# Reading a Nanobody Interface on a DUF2007 Domain

The target is a DUF2007 domain-containing protein from a termite gut metagenome; the sequence shown may be one domain of it.

Target sequence: MIEVFSGFSWEAELVKGLLESTGIASMLKTGNLGSILPSSANNVVTVMVSEENYHSAMTVIRSQNVSL

The site combines a strand, E3 to G7, with the neighbouring loop residue F8, one face of the helix holding W10, E11, L14 and V15, and a second helix holding M58, I61 and R62. The tail from Q64 to L68 borders it, as do S40 and V44. Much of this surface is apolar, but E11 brings a negative charge and R62 a positive one.

The binder is a nanobody, numbered sequentially along the chain. It meets the target through its three variable loops, CDR1, CDR2 and CDR3.

Starting nanobody: DVQLVESGGGLVQAGGSLRVSCAASGRTSDTYTVGWFRQAPGKEREFVAAIRVLFDSTYYADSVKGRFTISRDSAKNTVYLQMNSLKPEDTAVYYCAAGDSLLYDSLYYEGEYDYWGQGTQVTVSS

Every structure and every outcome below is computed, not measured in a laboratory. Each candidate is compared with the current lead, which at first is the starting nanobody.

## 1. Positions 57 and 103

The first candidate carries S to G at position 57 in CDR2 and L to I at position 103 in CDR3. It is predicted to bind worse, so the lead stays. S57 touches the target's W10 and hydrogen-bonds to E11; G57 has no side chain to do so and keeps only faint contact. L103 rests on F5, whereas I103 meets E3. The lost polar partner for E11 may contribute, but the pair does not separate the two effects.

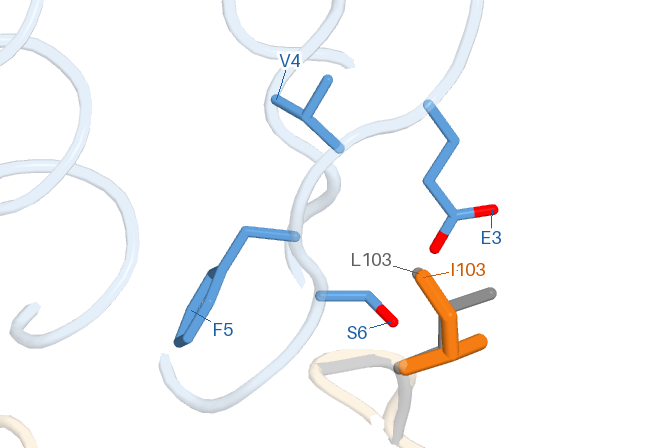
L to I at position 103 near the target's E3, V4, F5 and S6, with the old side chain gray, the new one orange and the target blue. Dashes in these pictures mark polar contacts in a single prediction; the text counts only contacts that most of the models share.

## 2. Positions 100 and 102

Here D becomes S at position 100 and L becomes I at position 102, both in CDR3. The modelled interface deteriorates sharply, and the lead is unchanged. S100 keeps the backbone hydrogen bond to R62, and I102 still covers F5, M58 and I61 while adding V4. Elsewhere, the binder's R52 loses its salt bridge with E11. Losing that charge pairing could hurt, though the contacts hardly account for so large a drop.

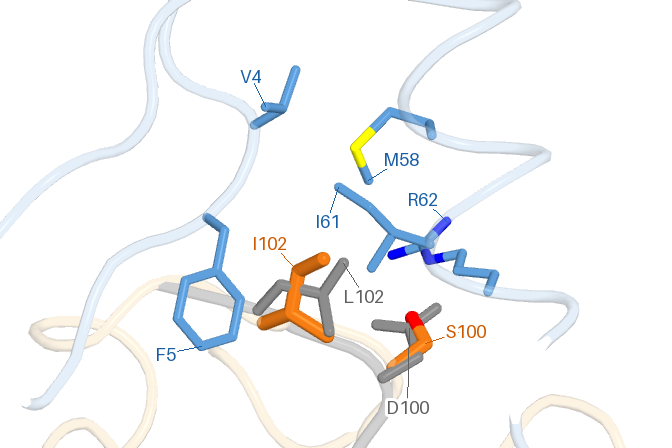
D to S at position 100 and L to I at position 102, with the target's V4, F5, M58, I61 and R62.

## 3. Positions 32 and 102

This candidate combines Y to E at position 32 in CDR1 with L to S at position 102. The pair scores below the current lead and is set aside. E32 gains a salt bridge with R62 and a hydrogen bond to N65, replacing Y32's bond to the backbone of R62. S102 bonds to the backbone of V4 but gives up M58 and I61. A small polar side chain probably suits that apolar patch poorly, even with a new charge pair nearby.

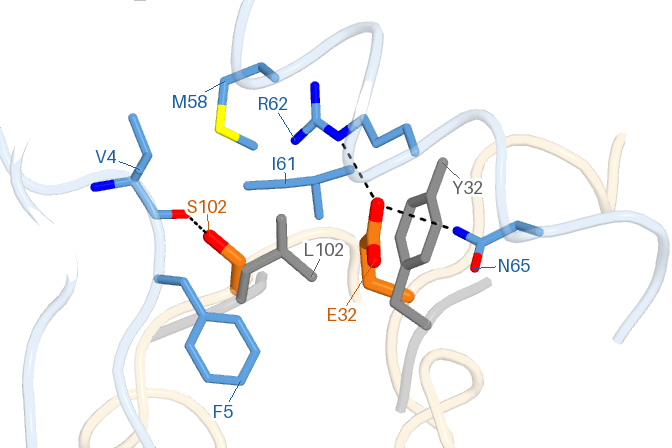
Y to E at position 32 and L to S at position 102, with the target's V4, F5, M58, I61, R62 and N65.

## 4. Positions 32 and 55

The substitutions are Y to S at position 32 and F to T at position 55 in CDR2. The prediction is essentially level, and the lead stays. S32 exchanges its contacts with R62 for a hydrogen bond to N65. F55 covers W10, E11, L14 and V15; T55 keeps the first two, bonds to E11 and leaves L14 and V15. New polar contacts may offset the lost apolar cover.

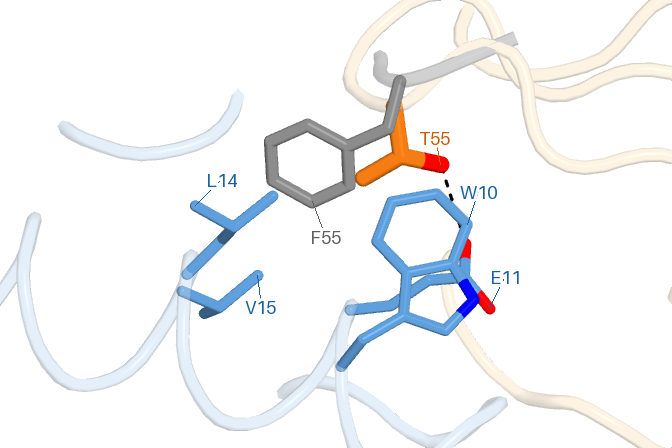
F to T at position 55, with the target's W10, E11, L14 and V15.

## 5. Positions 32 and 102

Now Y becomes F at position 32 and L becomes V at position 102. A predicted loss follows, and the lead does not change. F32 leaves R62 for F5, I61 and N65. V102 keeps F5, M58 and the backbone pairing with S6, but no longer reaches I61. Valine's smaller size may leave the apolar patch less well covered, although the change at position 32 could also matter.

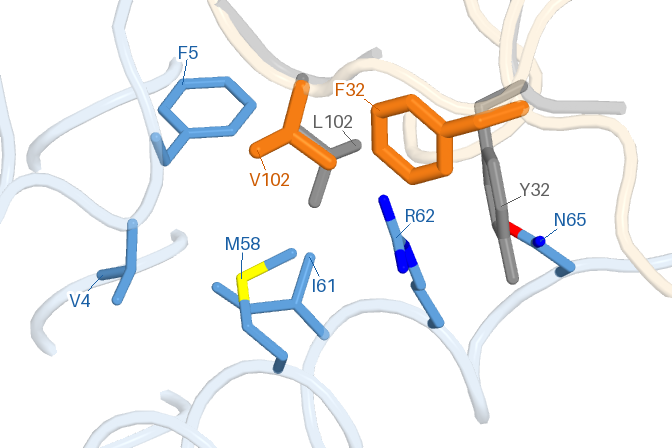
Y to F at position 32 and L to V at position 102, with the target's V4, F5, M58, I61, R62 and N65.

## 6. Positions 54 and 105

The pair is L to V at position 54 in CDR2 and D to T at position 105 in CDR3. It is predicted to weaken binding greatly, so the lead remains. V54 still touches Q64, and T105 makes firmer contact with L37 than D105 did. Y32 loses its hydrogen bond to the backbone of R62, and Y104 loses L37. These shifts do not explain the size of the fall.

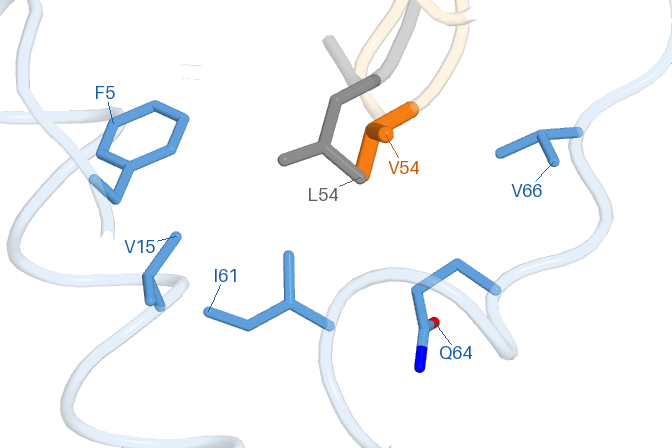
L to V at position 54, with the target's F5, V15, I61, Q64 and V66.

## 7. Position 32

A single substitution, Y to L at position 32, is tested alone. It is predicted to bind about as well as the current lead, which is kept. L32 still lies against R62 but cannot form Y32's hydrogen bond to that residue's backbone. In this setting, that bond seems to add little.

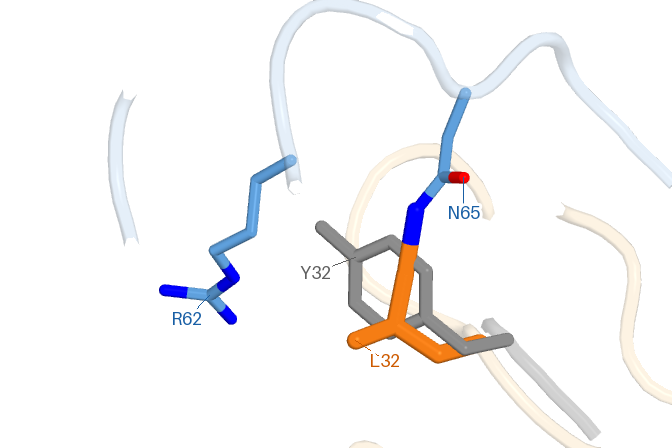
Y to L at position 32, with the target's R62 and N65.

## 8. Positions 53 and 54

Two CDR2 neighbours change: V to L at position 53 and L to P at position 54. The modelled interface deteriorates, and the lead stands. V53 touches N65 and L68, while the larger L53 keeps only N65. P54 retains Q64, and T28 in CDR1 also loses L68. Reduced apolar contact with L68 is a plausible cause, but neither substitution is isolated.

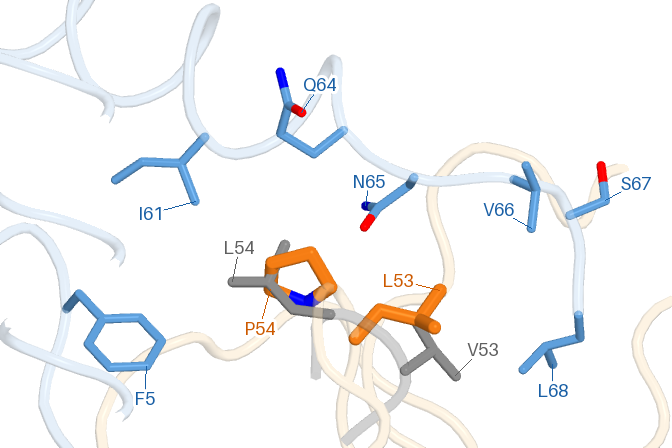
V to L at position 53 and L to P at position 54, with the target's F5, I61, Q64, N65, V66, S67 and L68.

## 9. Position 102

This candidate makes one change, L to F at position 102. It is predicted to bind better and becomes the current lead. F102 keeps F5, M58, I61 and the backbone pairing with S6, and adds contact with R62. The backbone bond from D100 to R62 disappears. The larger aromatic side chain probably covers this patch more fully, outweighing that loss.

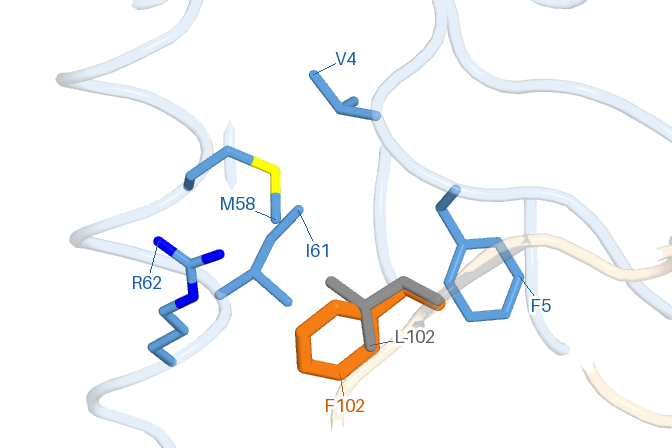
L to F at position 102, with the target's V4, F5, M58, I61 and R62.

## 10. Positions 32 and 53

With F102 in place, the next pair is Y to H at position 32 and V to Y at position 53. It is predicted to bind far worse and is not carried forward. H32 keeps R62 but loses V66. Y53 gives up V66 and L68 for N65, and T31 also loses L68. D100 gains a salt bridge with R62, evidently without compensating. The bulkier, more polar Y53 may fit the apolar tail badly.

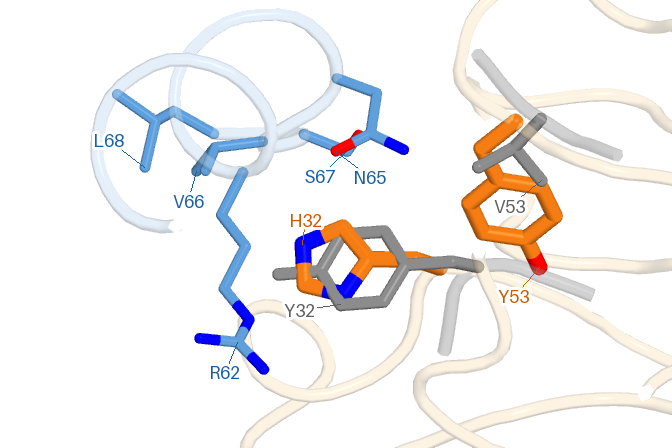
Y to H at position 32 and V to Y at position 53, with the target's R62, N65, V66, S67 and L68.

## 11. Position 55

F to Y at position 55 is tried alone. There is no meaningful predicted change, so the lead stays. Y55 keeps W10 and L14 but loses contact with E11 and V15. An aromatic ring remains against the helix, which may be why the added polar group costs little.

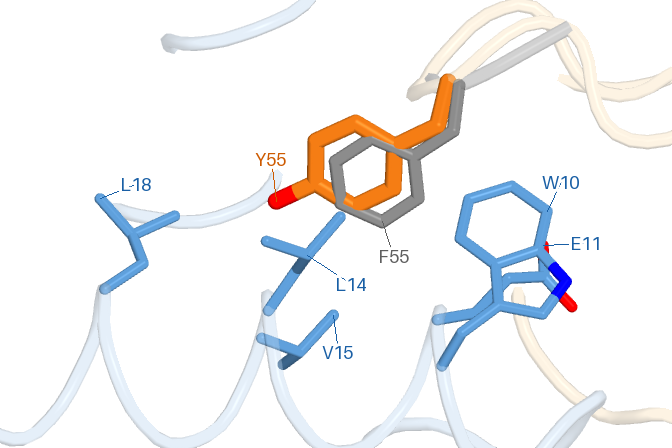
F to Y at position 55, with the target's W10, E11, L14, V15 and L18.

## 12. Positions 32 and 104

The substitutions are Y to L at position 32 and Y to H at position 104 in CDR3. The result is a large predicted loss, and the lead is retained. L32 barely reaches R62 and loses V66. H104 keeps its backbone bonds with S6 and its contacts with S6, G7 and V44, but loses L33, L37 and A41 along with side-chain bonds to S40 and the backbone of A41. Histidine's smaller size may limit its reach, though the pair leaves the blame shared.

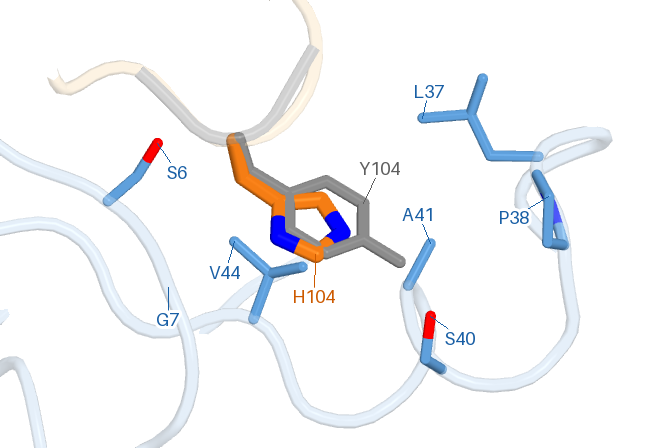
Y to H at position 104, with the target's S6, G7, L37, P38, S40, A41 and V44.

## 13. Positions 99 and 102

Here G becomes L at position 99 in CDR3, and F returns to L at position 102. The candidate scores far below the current lead, which stays. L99 finds no steady partner on the target, just as G99 had none. L102 keeps F5 and I61 but loses M58 and R62, while V53 loses V66. The smaller residue at 102 plausibly contributes; the effect of bulk at 99 remains unresolved.

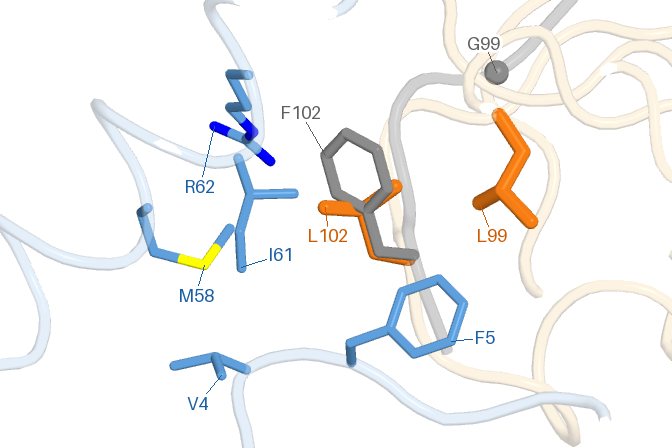
G to L at position 99 and F to L at position 102, with the target's V4, F5, M58, I61 and R62.

## 14. Positions 32 and 102

This pair joins Y to I at position 32 with F to L at position 102. It is predicted to weaken binding, and the lead is unchanged. I32 keeps R62 but loses V66. L102 covers F5, M58 and I61 without reaching R62, although D100 regains its backbone bond there. Losing aromatic bulk at both positions may reduce cover around R62.

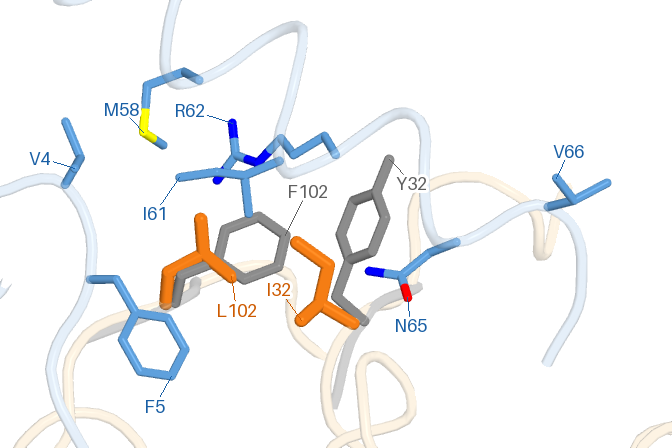
Y to I at position 32 and F to L at position 102, with the target's V4, F5, M58, I61, R62, N65 and V66.

## 15. Positions 31 and 32

Two adjacent CDR1 residues change: T to I at position 31 and Y to W at position 32. The modelled interface improves, and both substitutions enter the new lead. I31 still meets L68, and W32 still meets R62 and V66. V53 gains S67, while T28 loses L68. Greater apolar bulk in CDR1 may strengthen existing contacts, but the two contributions cannot be separated.

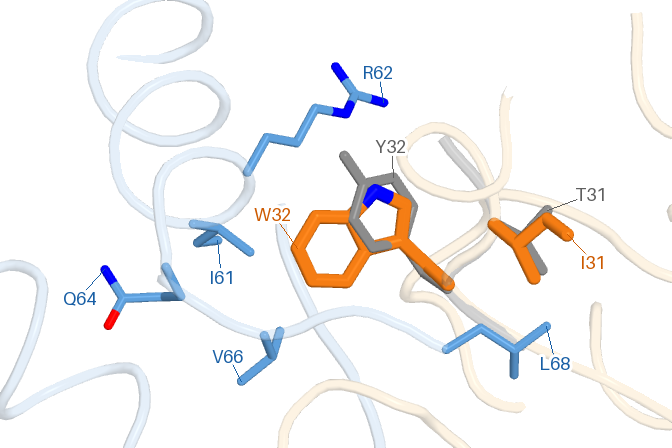
T to I at position 31 and Y to W at position 32, with the target's I61, R62, Q64, V66 and L68.

## 16. Positions 59 and 104

The candidate has Y to N at position 59 in CDR2 and Y to K at position 104. It is predicted to perform on a par with the lead, which is kept. N59 loses the hydrogen bond to E11 and touches F8 only faintly. K104 retains the backbone bonds with S6, meets G7 and F8, and bonds to the backbone of S40. The binder's D62 also gains bonds to S39. These new polar contacts may balance the losses.

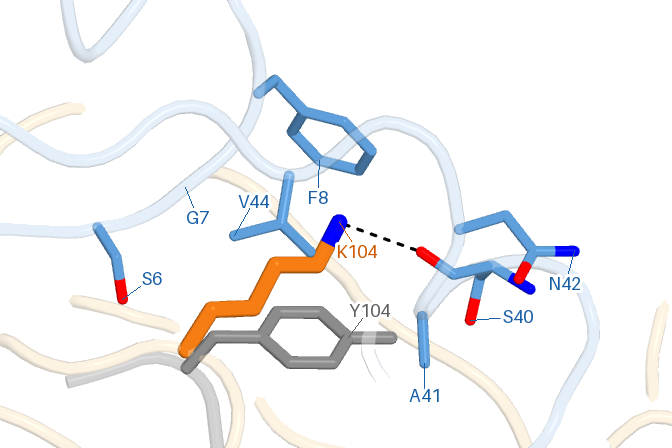
Y to K at position 104, with the target's S6, G7, F8, S40, A41, N42 and V44.

## 17. Positions 59 and 109

Now Y becomes T at position 59 and Y becomes R at position 109 in CDR3. A predicted gain makes this the current lead, with both substitutions carried forward. T59 loses the bond to E11 and most contact with F8. R109 has no steady target contact, where Y109 had only a faint one with I36. Y104 newly meets F8, but the contacts do not clearly explain the improvement.

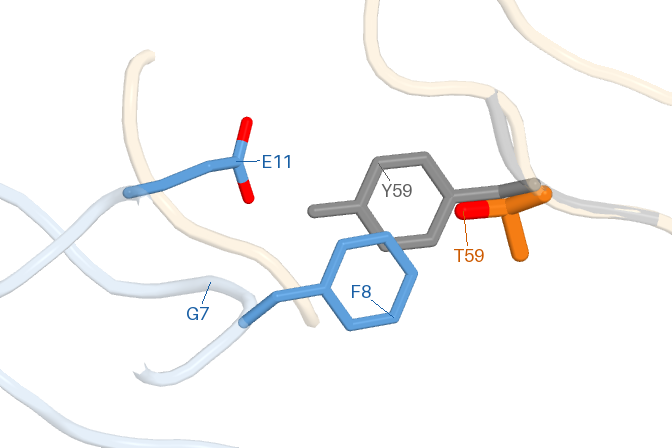
Y to T at position 59, with the target's G7, F8 and E11.

## The overall best

The last lead is the overall best, and it is predicted to bind far better than the starting nanobody. It carries I31, W32, T59, F102 and R109.

Final nanobody: DVQLVESGGGLVQAGGSLRVSCAASGRTSDIWTVGWFRQAPGKEREFVAAIRVLFDSTTYADSVKGRFTISRDSAKNTVYLQMNSLKPEDTAVYYCAAGDSFLYDSLYREGEYDYWGQGTQVTVSS

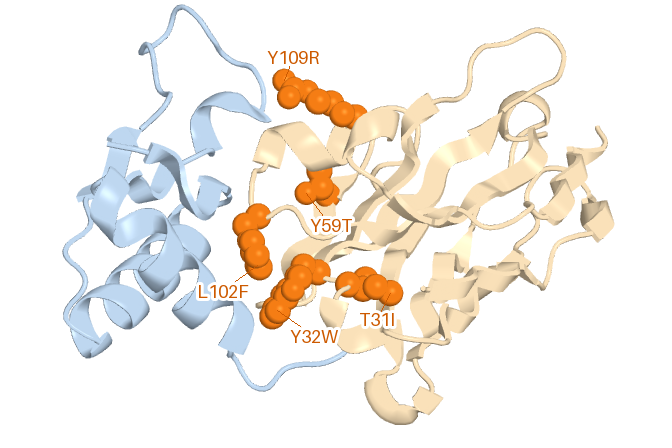
The whole final complex, with the target pale blue, the binder pale orange and the side chains that differ from the start shown as orange spheres.

## What this target wants from a binder

The predictions favor a large aromatic side chain at position 102, set against the target's F5, M58, I61 and R62. F beats L there when tested alone, while I, V and S appear only in losing pairs. Position 32 is more forgiving: L alone is neutral on the starting design, and W appears in a winning pair with I31. Apolar bulk in CDR1 is therefore promising beside R62, V66 and L68, but its separate contributions are unknown.

In CDR2, V53 and L54 are sensible to keep, since every tested replacement belongs to a losing pair. Position 55 tolerates Y alone and T in a neutral pair, so strict apolar cover of the W10 helix is not essential. S57 offers E11 a polar partner, and R52 pairs with its charge; retaining both is prudent, although R52 itself is never varied.

At position 104, the backbone bonds with S6 persist through every change. K is tolerated in a neutral pair, while H belongs to a strongly losing one. Position 59 can give up its bond to E11 without an evident penalty in the pairs tested. The clearest thing to avoid is shrinking F102. Replacing D100 or D105, or adding bulk at G99, also calls for caution, because each change occurs in a pair with a large predicted loss whose cause remains unresolved.